Substitutions in a minibinder against a Marinomonas DUF4402 protein

The surface covered by the binder consisted mostly of β-strands and their adjoining loops, on a DUF4402 domain-containing protein from Marinomonas. The target sequence may represent just one domain of that protein.

Target: MRSQKRAGLSAAFIALSISTPLSTYADVTESSSLDFGTVVVASNSSAQSLSVGYNGNVSYSSGIFPITEPTRAEFILTDYPNNQRVFLSSSVTTPNSSSTGYTVEQFTLTDLSVPAVITTDSSGGASFYVGGTLTTSGNSGYYGDTNYSITYRISINY

Starting binder, 91 residues: MEELEFQASFNGFGLEIPDPDGDKGYLYMRLPLGPDITPERVEKALRKLLKKKGVDPKAKIDLKVEGDVLDVIIELDAKNRKKYKVRRLKQ

This is the structural model for those sequences.
Amino acid sequence: MRSQKRAGLSAAFIALSISTPLSTYADVTESSSLDFGTVVVASNSSAQSLSVGYNGNVSYSSGIFPITEPTRAEFILTDYPNNQRVFLSSSVTTPNSSSTGYTVEQFTLTDLSVPAVITTDSSGGASFYVGGTLTTSGNSGYYGDTNYSITYRISINY
Amino acid sequence: MEELEFQASFNGFGLEIPDPDGDKGYLYMRLPLGPDITPERVEKALRKLLKKKGVDPKAKIDLKVEGDVLDVIIELDAKNRKKYKVRRLKQ
Repeated sequence: MRSQKRAGLSAAFIALSISTPLSTYADVTESSSLDFGTVVVASNSSAQSLSVGYNGNVSYSSGIFPITEPTRAEFILTDYPNNQRVFLSSSVTTPNSSSTGYTVEQFTLTDLSVPAVITTDSSGGASFYVGGTLTTSGNSGYYGDTNYSITYRISINY
Repeated sequence: MEELEFQASFNGFGLEIPDPDGDKGYLYMRLPLGPDITPERVEKALRKLLKKKGVDPKAKIDLKVEGDVLDVIIELDAKNRKKYKVRRLKQ
């Protein structure tokens, strides 16, 4: 057997190179959730808001008082192409919250804070944060002491 | 393109602070106890909020630990308001 006749060297080399870029799945993991904390609505005669930026900045209108610290969401990308630009966008399809218990009013997620683009590392990984703006109804209605949740979407395009 | 759905979760409650001429004399809330929800932290936060809103600095805040919850009554000093009452926090 001649070592040059191992053109399998070049075929095996090419085949290994080709098989390396194929990924069966890219994955997104939520490592922490978007959590506005325990929120006191001290006034609801006008709309009140609480904002968390993807950079971690937190702001409140005067009628909102935090009992606990709000936190931004964190997402982890794995098994993406290496050094890949990834475009992010977000949407709120059902802007009103739901609750597990009784309440007169619901909150609205009026905005999402997400980076427009990130780039994966040499291992196909990345992370990003998501914030948002929580807004009260502004109609003087009462907020029940219960758990609220709001569904939002992240779109990932690369 | 990939679209994924996630949940934002939070605990919320309302604290209705009556206007100066209103007939509301007390407010009530229940908070689940946790590492960041303690009687001392909650009272401090509520005092700061009431002060920012110009509510009577003599307002009484009654905090009571009942199992895994913190019951809170805020009594607003309202002269001649016999309709104000302390609501029973356990039922």

All structures and binding changes here were predicted by computation, and none was observed experimentally. Each round made substitutions in the parent sequence, the best binder up to that point. The starting binder had no reliably predicted position on the target.

In round 1, serine 9 to arginine and isoleucine 17 to glutamate were a predicted improvement for binding. The binder now docked, with Arg9 in its first strand forming backbone hydrogen bonds to the target's Leu34 and Phe36. Glu17, in a loop, made no lasting contact. Backbone bonds need no particular side chain, so they did not explain the gain. Both substitutions were kept.

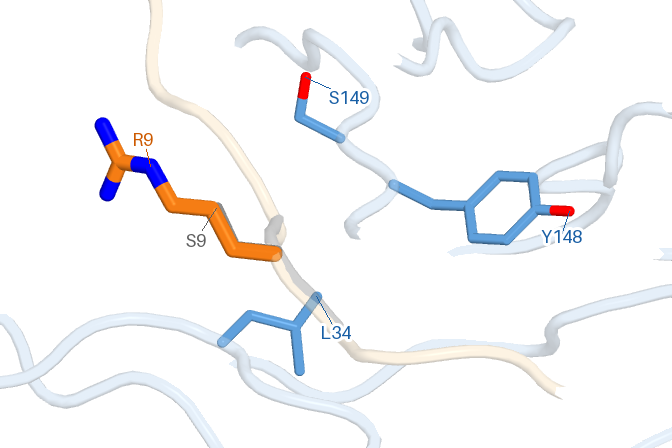
Serine 9 to arginine near target Leu34, Tyr148 and Ser149, with the old side chain gray, the new one orange and target residues blue. Dashes in these pictures mark polar contacts in a single prediction; the text counts only contacts that most of the models share.

Round 2 introduced glutamate 2 to aspartate, phenylalanine 6 to tryptophan, glutamine 7 to glutamate and tyrosine 84 to leucine, and what followed was a steep decline in predicted binding. The model could no longer place the binder reliably. Its Phe6 had rested against the target's Glu30, Phe75, Tyr152 and Ile154, where tryptophan may have been too bulky, although no single substitution could be blamed. The parent sequence stood.

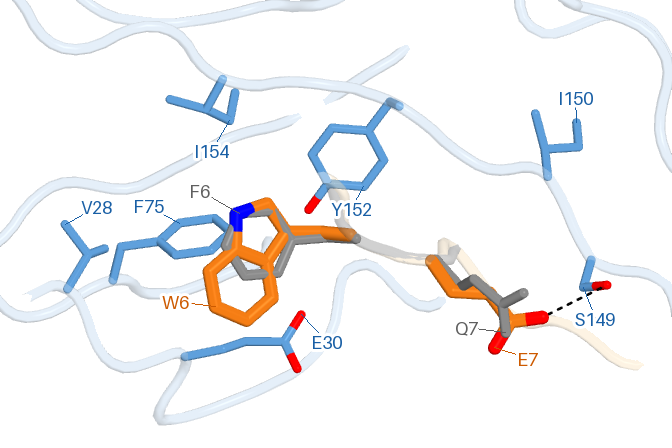
Phenylalanine 6 to tryptophan and glutamine 7 to glutamate, with target Glu30, Phe75, Ser149, Tyr152 and Ile154.

Round 3 compared glutamate 2 to isoleucine, leucine 49 to phenylalanine, lysine 53 to asparagine and arginine 87 to lysine with the parent sequence; the computed outcome was strongly positive. In the binder's first helix, Leu49 had touched target Tyr60, Phe65 and Pro66, whereas Phe49 lay against Ala42, Ser62, Gly63 and Phe65, perhaps covering that surface better. Asn53 retained the lysine's hydrogen bond to the target's Ser62 backbone. Ile2 preserved backbone pairing with target Ile156, and Lys87 gained it with Tyr142. All four were carried forward, with the credit shared.

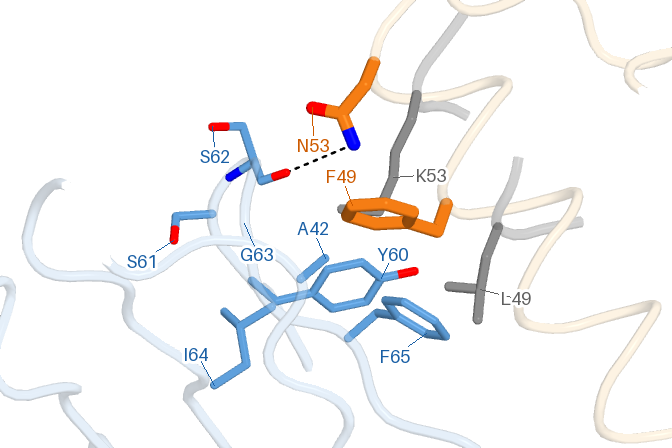
Leucine 49 to phenylalanine and lysine 53 to asparagine, with target Ala42, Tyr60, Ser62, Gly63 and Phe65.

In round 4, glutamate 3 to glutamine and isoleucine 37 to tryptophan were a major setback for predicted binding. No dependable docking remained. The binder's Glu3 had lain against target Arg153 and hydrogen-bonded to Ser155, while its loop residue Ile37 had touched Thr38. Removing a negative charge beside arginine or crowding the loop could have been responsible. Neither substitution was kept.

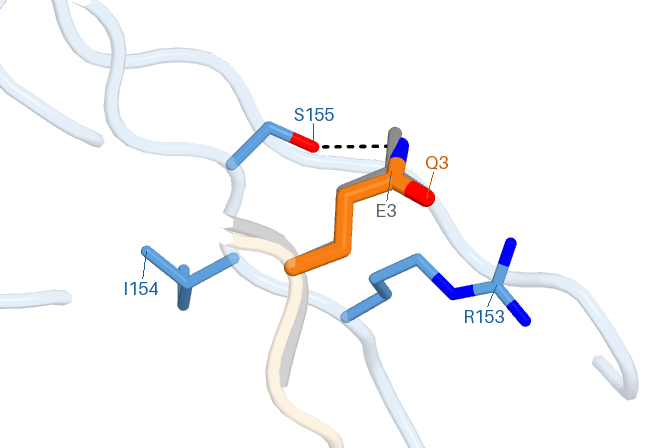
Glutamate 3 to glutamine, with target Arg153, Ile154 and Ser155.

With alanine 8 to glutamine and arginine 30 to lysine, round 5 gave a large drop in modelled binding. The binder's Ala8 had fitted against target Leu34 and Tyr152. Gln8 reached to Leu34, Asp35 and Phe36 and added hydrogen bonds, but the binder shifted, suggesting too little room for a long side chain. Binder position 30 had no stable contact either way. The pair was discarded.

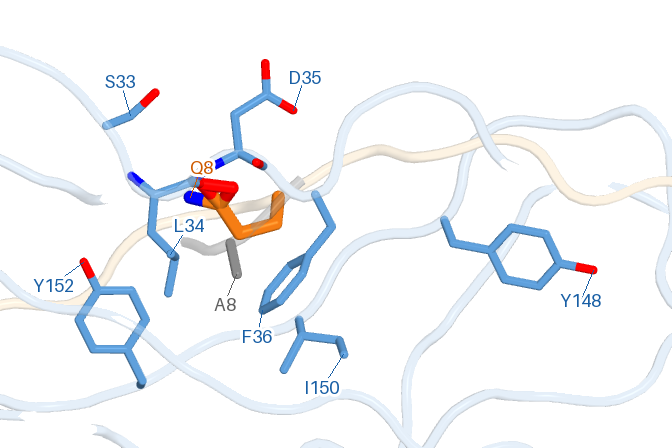
Alanine 8 to glutamine, with target Leu34, Asp35, Phe36 and Tyr152.

Round 6 set phenylalanine 10 to leucine and lysine 48 to leucine against the parent sequence; the computed outcome was negative. The binder's Phe10 had occupied a hydrophobic site formed by target Phe36, Phe107, Leu134, Tyr148 and Ile150. Leu10 lost Ile150 and picked up Val39 and Leu50, but may have suited the aromatic neighbors less well. Binder position 48 lost a marginal contact with target Tyr60. The parent sequence was unchanged.

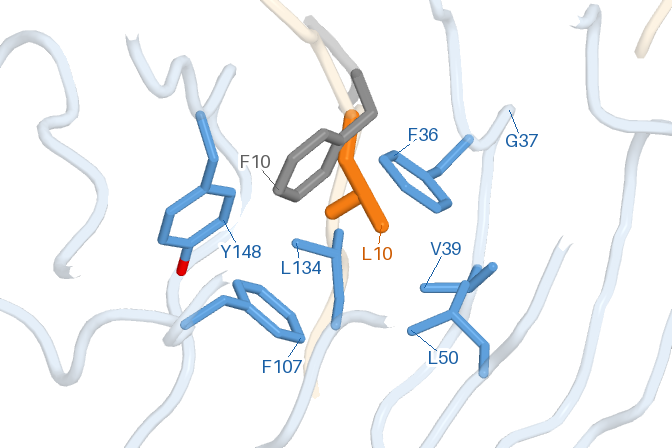
Phenylalanine 10 to leucine, with target Phe36, Val39, Leu50, Phe107, Leu134 and Tyr148.

In round 7, glutamine 7 to threonine and phenylalanine 13 to tyrosine were a large predicted improvement. The binder's Gln7 had hydrogen-bonded to target Ser149 and Thr151, whereas Thr7 simply rested on Ser149. Tyr13 kept the phenylalanine's packing against target Thr38 and Asp145 and its backbone bonds to Val39 and Val41. Threonine favors strands, and a hydroxyl might suit the polar surroundings of the ring, but the contacts did not establish a cause. Both entered the parent sequence.

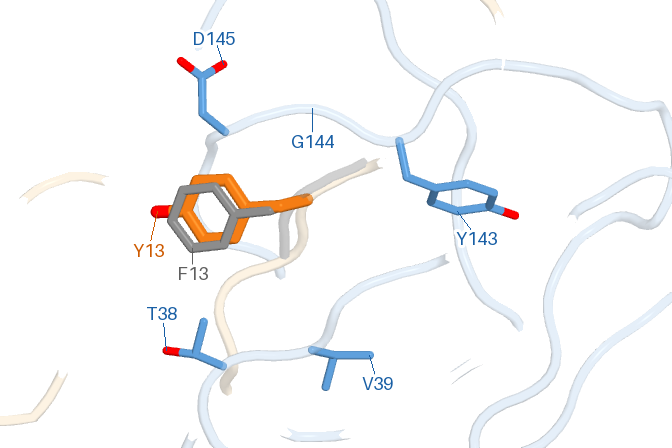
Phenylalanine 13 to tyrosine, with target Thr38, Val39 and Asp145.

Round 8 introduced alanine 8 to histidine and tyrosine 13 to tryptophan, and predicted binding fell sharply. The binder's His8 touched target Phe36 instead of Leu34 and lost its backbone bond to Ile150, while Trp13 only grazed Val40 and Val41. The binder shifted, and the start of its strand came unpaired from target Ile154 and Ile156. As in round 5, bulk at position 8 may have disturbed the strand. Both were dropped.

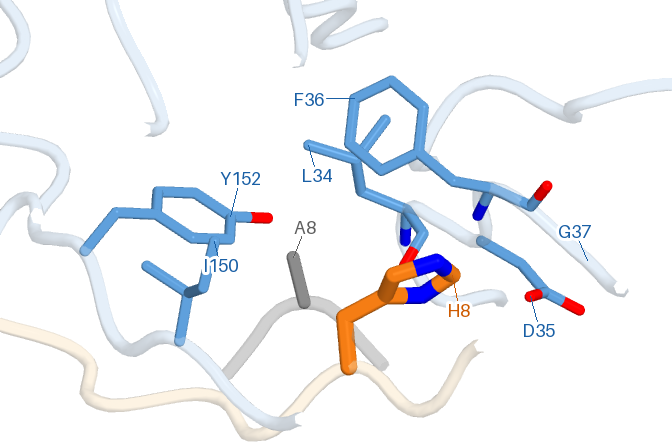
Alanine 8 to histidine, with target Leu34, Phe36, Ile150 and Tyr152.

Round 9 compared tyrosine 84 to leucine and lysine 87 to arginine with the parent sequence; the computed outcome was essentially flat. Binder position 84 gave up packing on target Ala42. Arg87 traded the lysine's backbone pairing with target Tyr142 for side-chain packing there and hydrogen bonds to the Ala42 and Ser140 backbones. This binder loop seemed to tolerate alternative arrangements. The parent sequence was retained.

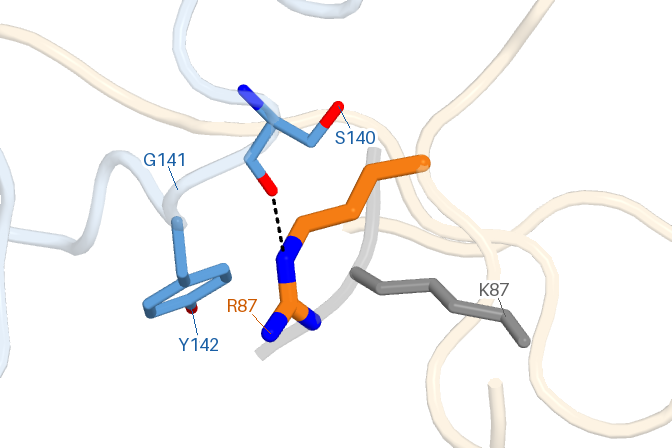
Lysine 87 to arginine, with the old binder laid onto the new pose beside target Ser140, Gly141 and Tyr142.

In round 10, glutamate 3 to aspartate, tyrosine 13 to phenylalanine, aspartate 36 to asparagine and lysine 48 to glutamine were a severe setback for modelled binding. The binder's Asp3 kept the salt bridge to target Arg153 but no longer packed against it. Phe13 reproduced the tyrosine's contacts, and binder positions 36 and 48 had hardly touched the target. Such small differences left the decline largely unexplained, though it was consistent with a useful hydroxyl on Tyr13. None was kept.

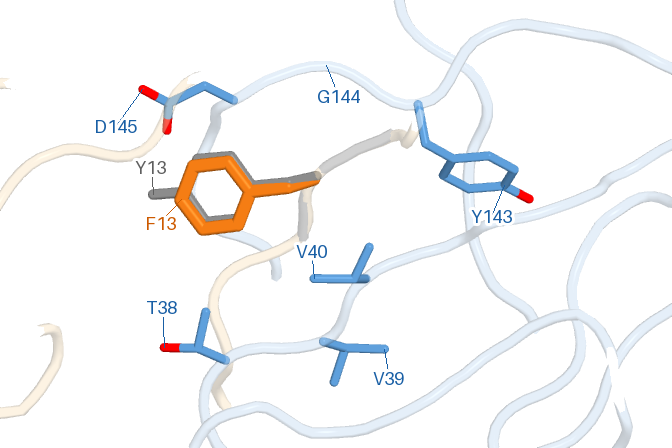
Tyrosine 13 to phenylalanine, with target Thr38, Val39 and Asp145.

Round 11 brought in tyrosine 13 to valine and tyrosine 84 to glutamine, and the result was a large decline in predicted binding. The binder's Val13 preserved the backbone bonds but touched target Val40 instead of Thr38 and Asp145, probably being too short to span them. Gln84 lost the contact with target Ala42, a loss tolerated in round 9, which cast more suspicion on the valine. Both were rejected.

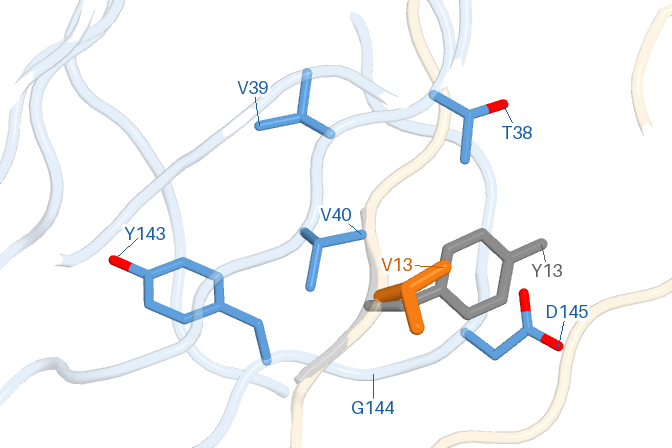
Tyrosine 13 to valine, with target Thr38, Val40 and Asp145.

Round 12 set methionine 1 to aspartate and alanine 45 to serine against the parent sequence; the computed outcome was positive. The binder's Asp1 still touched target Asn157, and Ser45 in the first helix sat against Phe65 and Ile67 as alanine had. Binder Ile37 gained contact with target Ile67, while Glu5 lost a hydrogen bond to Thr93. These changes offered no clear explanation. Both substitutions were carried forward.

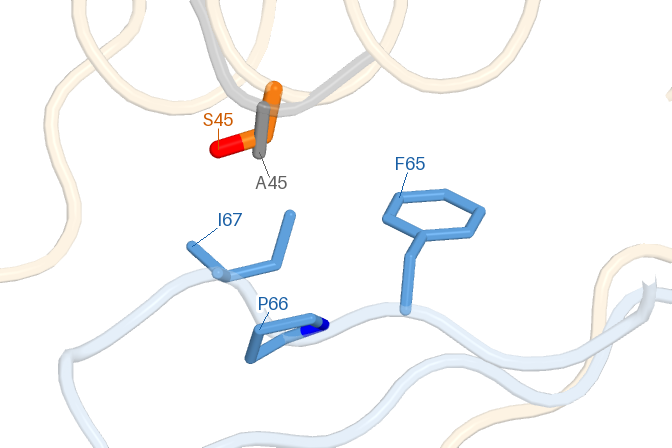
Alanine 45 to serine, with target Phe65, Pro66 and Ile67.

In round 13, phenylalanine 6 to glycine and proline 18 to alanine were a predicted setback. The binder's Gly6 kept the backbone bond to target Tyr152 but lost all the ring's packing, and binder Leu4 picked up contacts with Phe75 and Ile154. Binder position 18 had no lasting contact before or after, so the missing ring and glycine's flexibility were the likelier causes. The parent sequence stood.

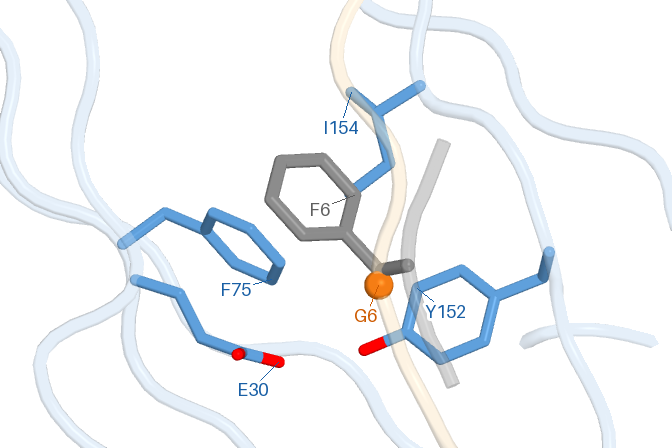
Phenylalanine 6 to glycine, with target Glu30, Phe75, Tyr152 and Ile154.

Round 14 introduced glutamate 5 to glycine, tyrosine 13 to arginine, lysine 48 to isoleucine and arginine 88 to methionine, and modelled binding dropped steeply. The binder's Gly5 lost packing on target Thr151 and the salt bridge to Arg153. Arg13 formed a salt bridge with target Asp145 but left Thr38, while Met88 gave up the arginine's bridge to Asp145 and moved against Ala42, Ser43 and Gly63. Ile48 remained peripheral. The new charge pair apparently could not offset the losses, and the set was discarded.

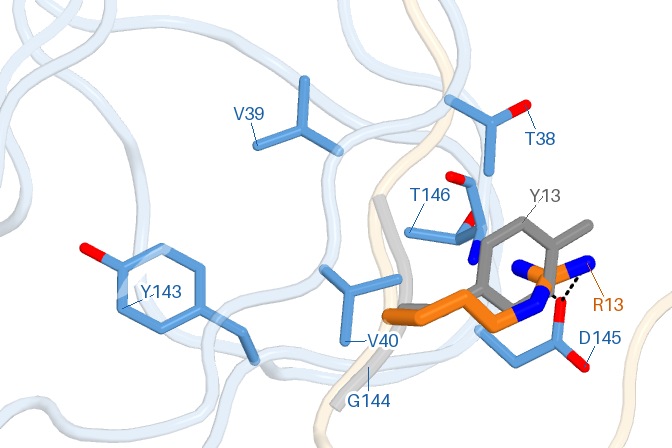
Tyrosine 13 to arginine, with target Thr38, Val40 and Asp145.

Round 15 compared asparagine 11 to serine and valine 86 to isoleucine with the parent sequence; the computed outcome was strongly negative. The binder's Ser11 kept backbone bonds to target Gly37 and Val39, adding contact with Thr38 and a hydrogen bond to Asn147. Ile86 stayed on target Val41 but exchanged Ser43 for Tyr142. Binder Lys52 and Lys83 lost hydrogen bonds to target Tyr60 and Ser43, which hardly accounted for so large a decline. Neither substitution was kept.

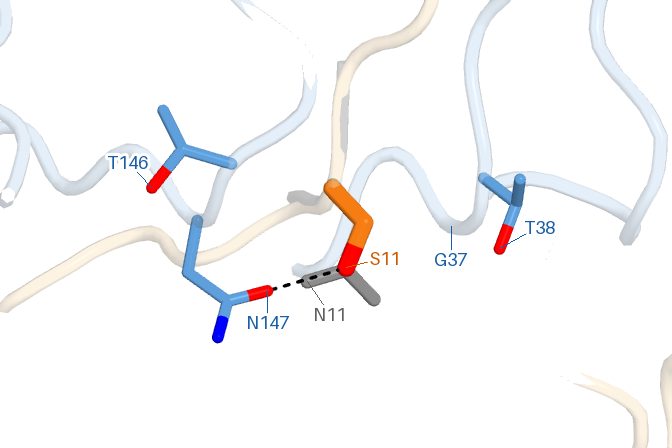
Asparagine 11 to serine, with target Gly37, Thr38 and Asn147.

In round 16, phenylalanine 10 to leucine and glutamine 91 to glycine were a large setback for predicted binding. The binder's Leu10 again lost target Ile150 while gaining Val39 and Leu50. Gly91 lost the glutamine's hydrogen bond to the target's Gly101 backbone and its packing on Tyr102. A repeat decline with Leu10 suggested a preference for the ring, although that substitution was never tested alone. The parent sequence stayed.

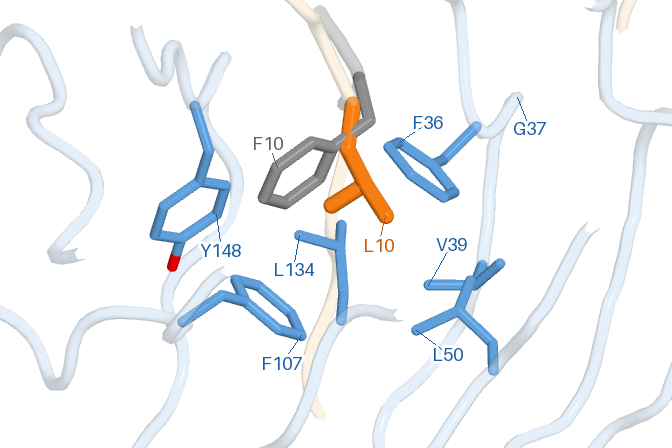
Phenylalanine 10 to leucine, with target Phe36, Val39, Leu50, Phe107, Leu134 and Tyr148.

The best design was that of round 12, which also carried the substitutions from rounds 1, 3 and 7. It had a confidently modelled interface and was predicted to bind far better than the start.

Final binder: DIELEFTARFNGYGLEEPDPDGDKGYLYMRLPLGPDITPERVEKSLRKFLKKNGVDPKAKIDLKVEGDVLDVIIELDAKNRKKYKVKRLKQ

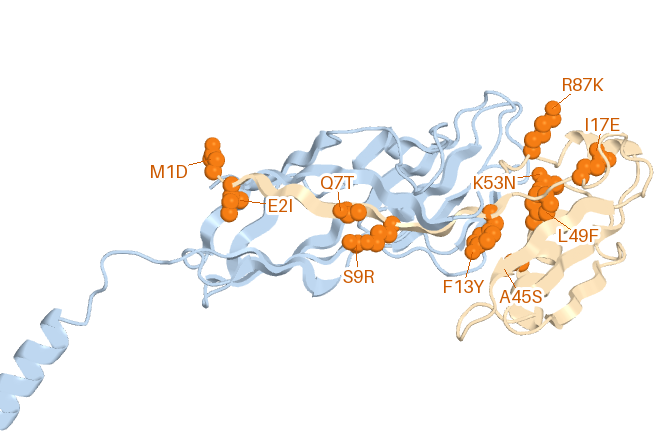
The whole final complex, with the target pale blue, the binder pale orange and side chains that differ from the start as orange spheres.

The predictions favored a binder whose first strand paired with the target's backbone on both sides, along Leu34 to Val41 and Thr146 to Ile156. On that binder strand they favored phenylalanine at 6 and 10 for the hydrophobic sites, a small alanine at 8, tyrosine at 13 against target Thr38 and Asp145, and glutamate at 3 and 5 near target Arg153. Thr7 and Asn11 also belonged to the preferred strand, for less clear reasons. In the binder's helix, a small residue at 45 and phenylalanine at 49 covered target Phe65, while in its tail Arg88 met target Asp145 and Gln91 met Tyr102.

Because substitutions always came in groups, each preference remained an inference. The predictions argued against bulk at binder position 8, tryptophan at 6 or 13, glycine at 5 or 6, and giving up the aromatic rings at 10 and 13, even when the replacement made new contacts.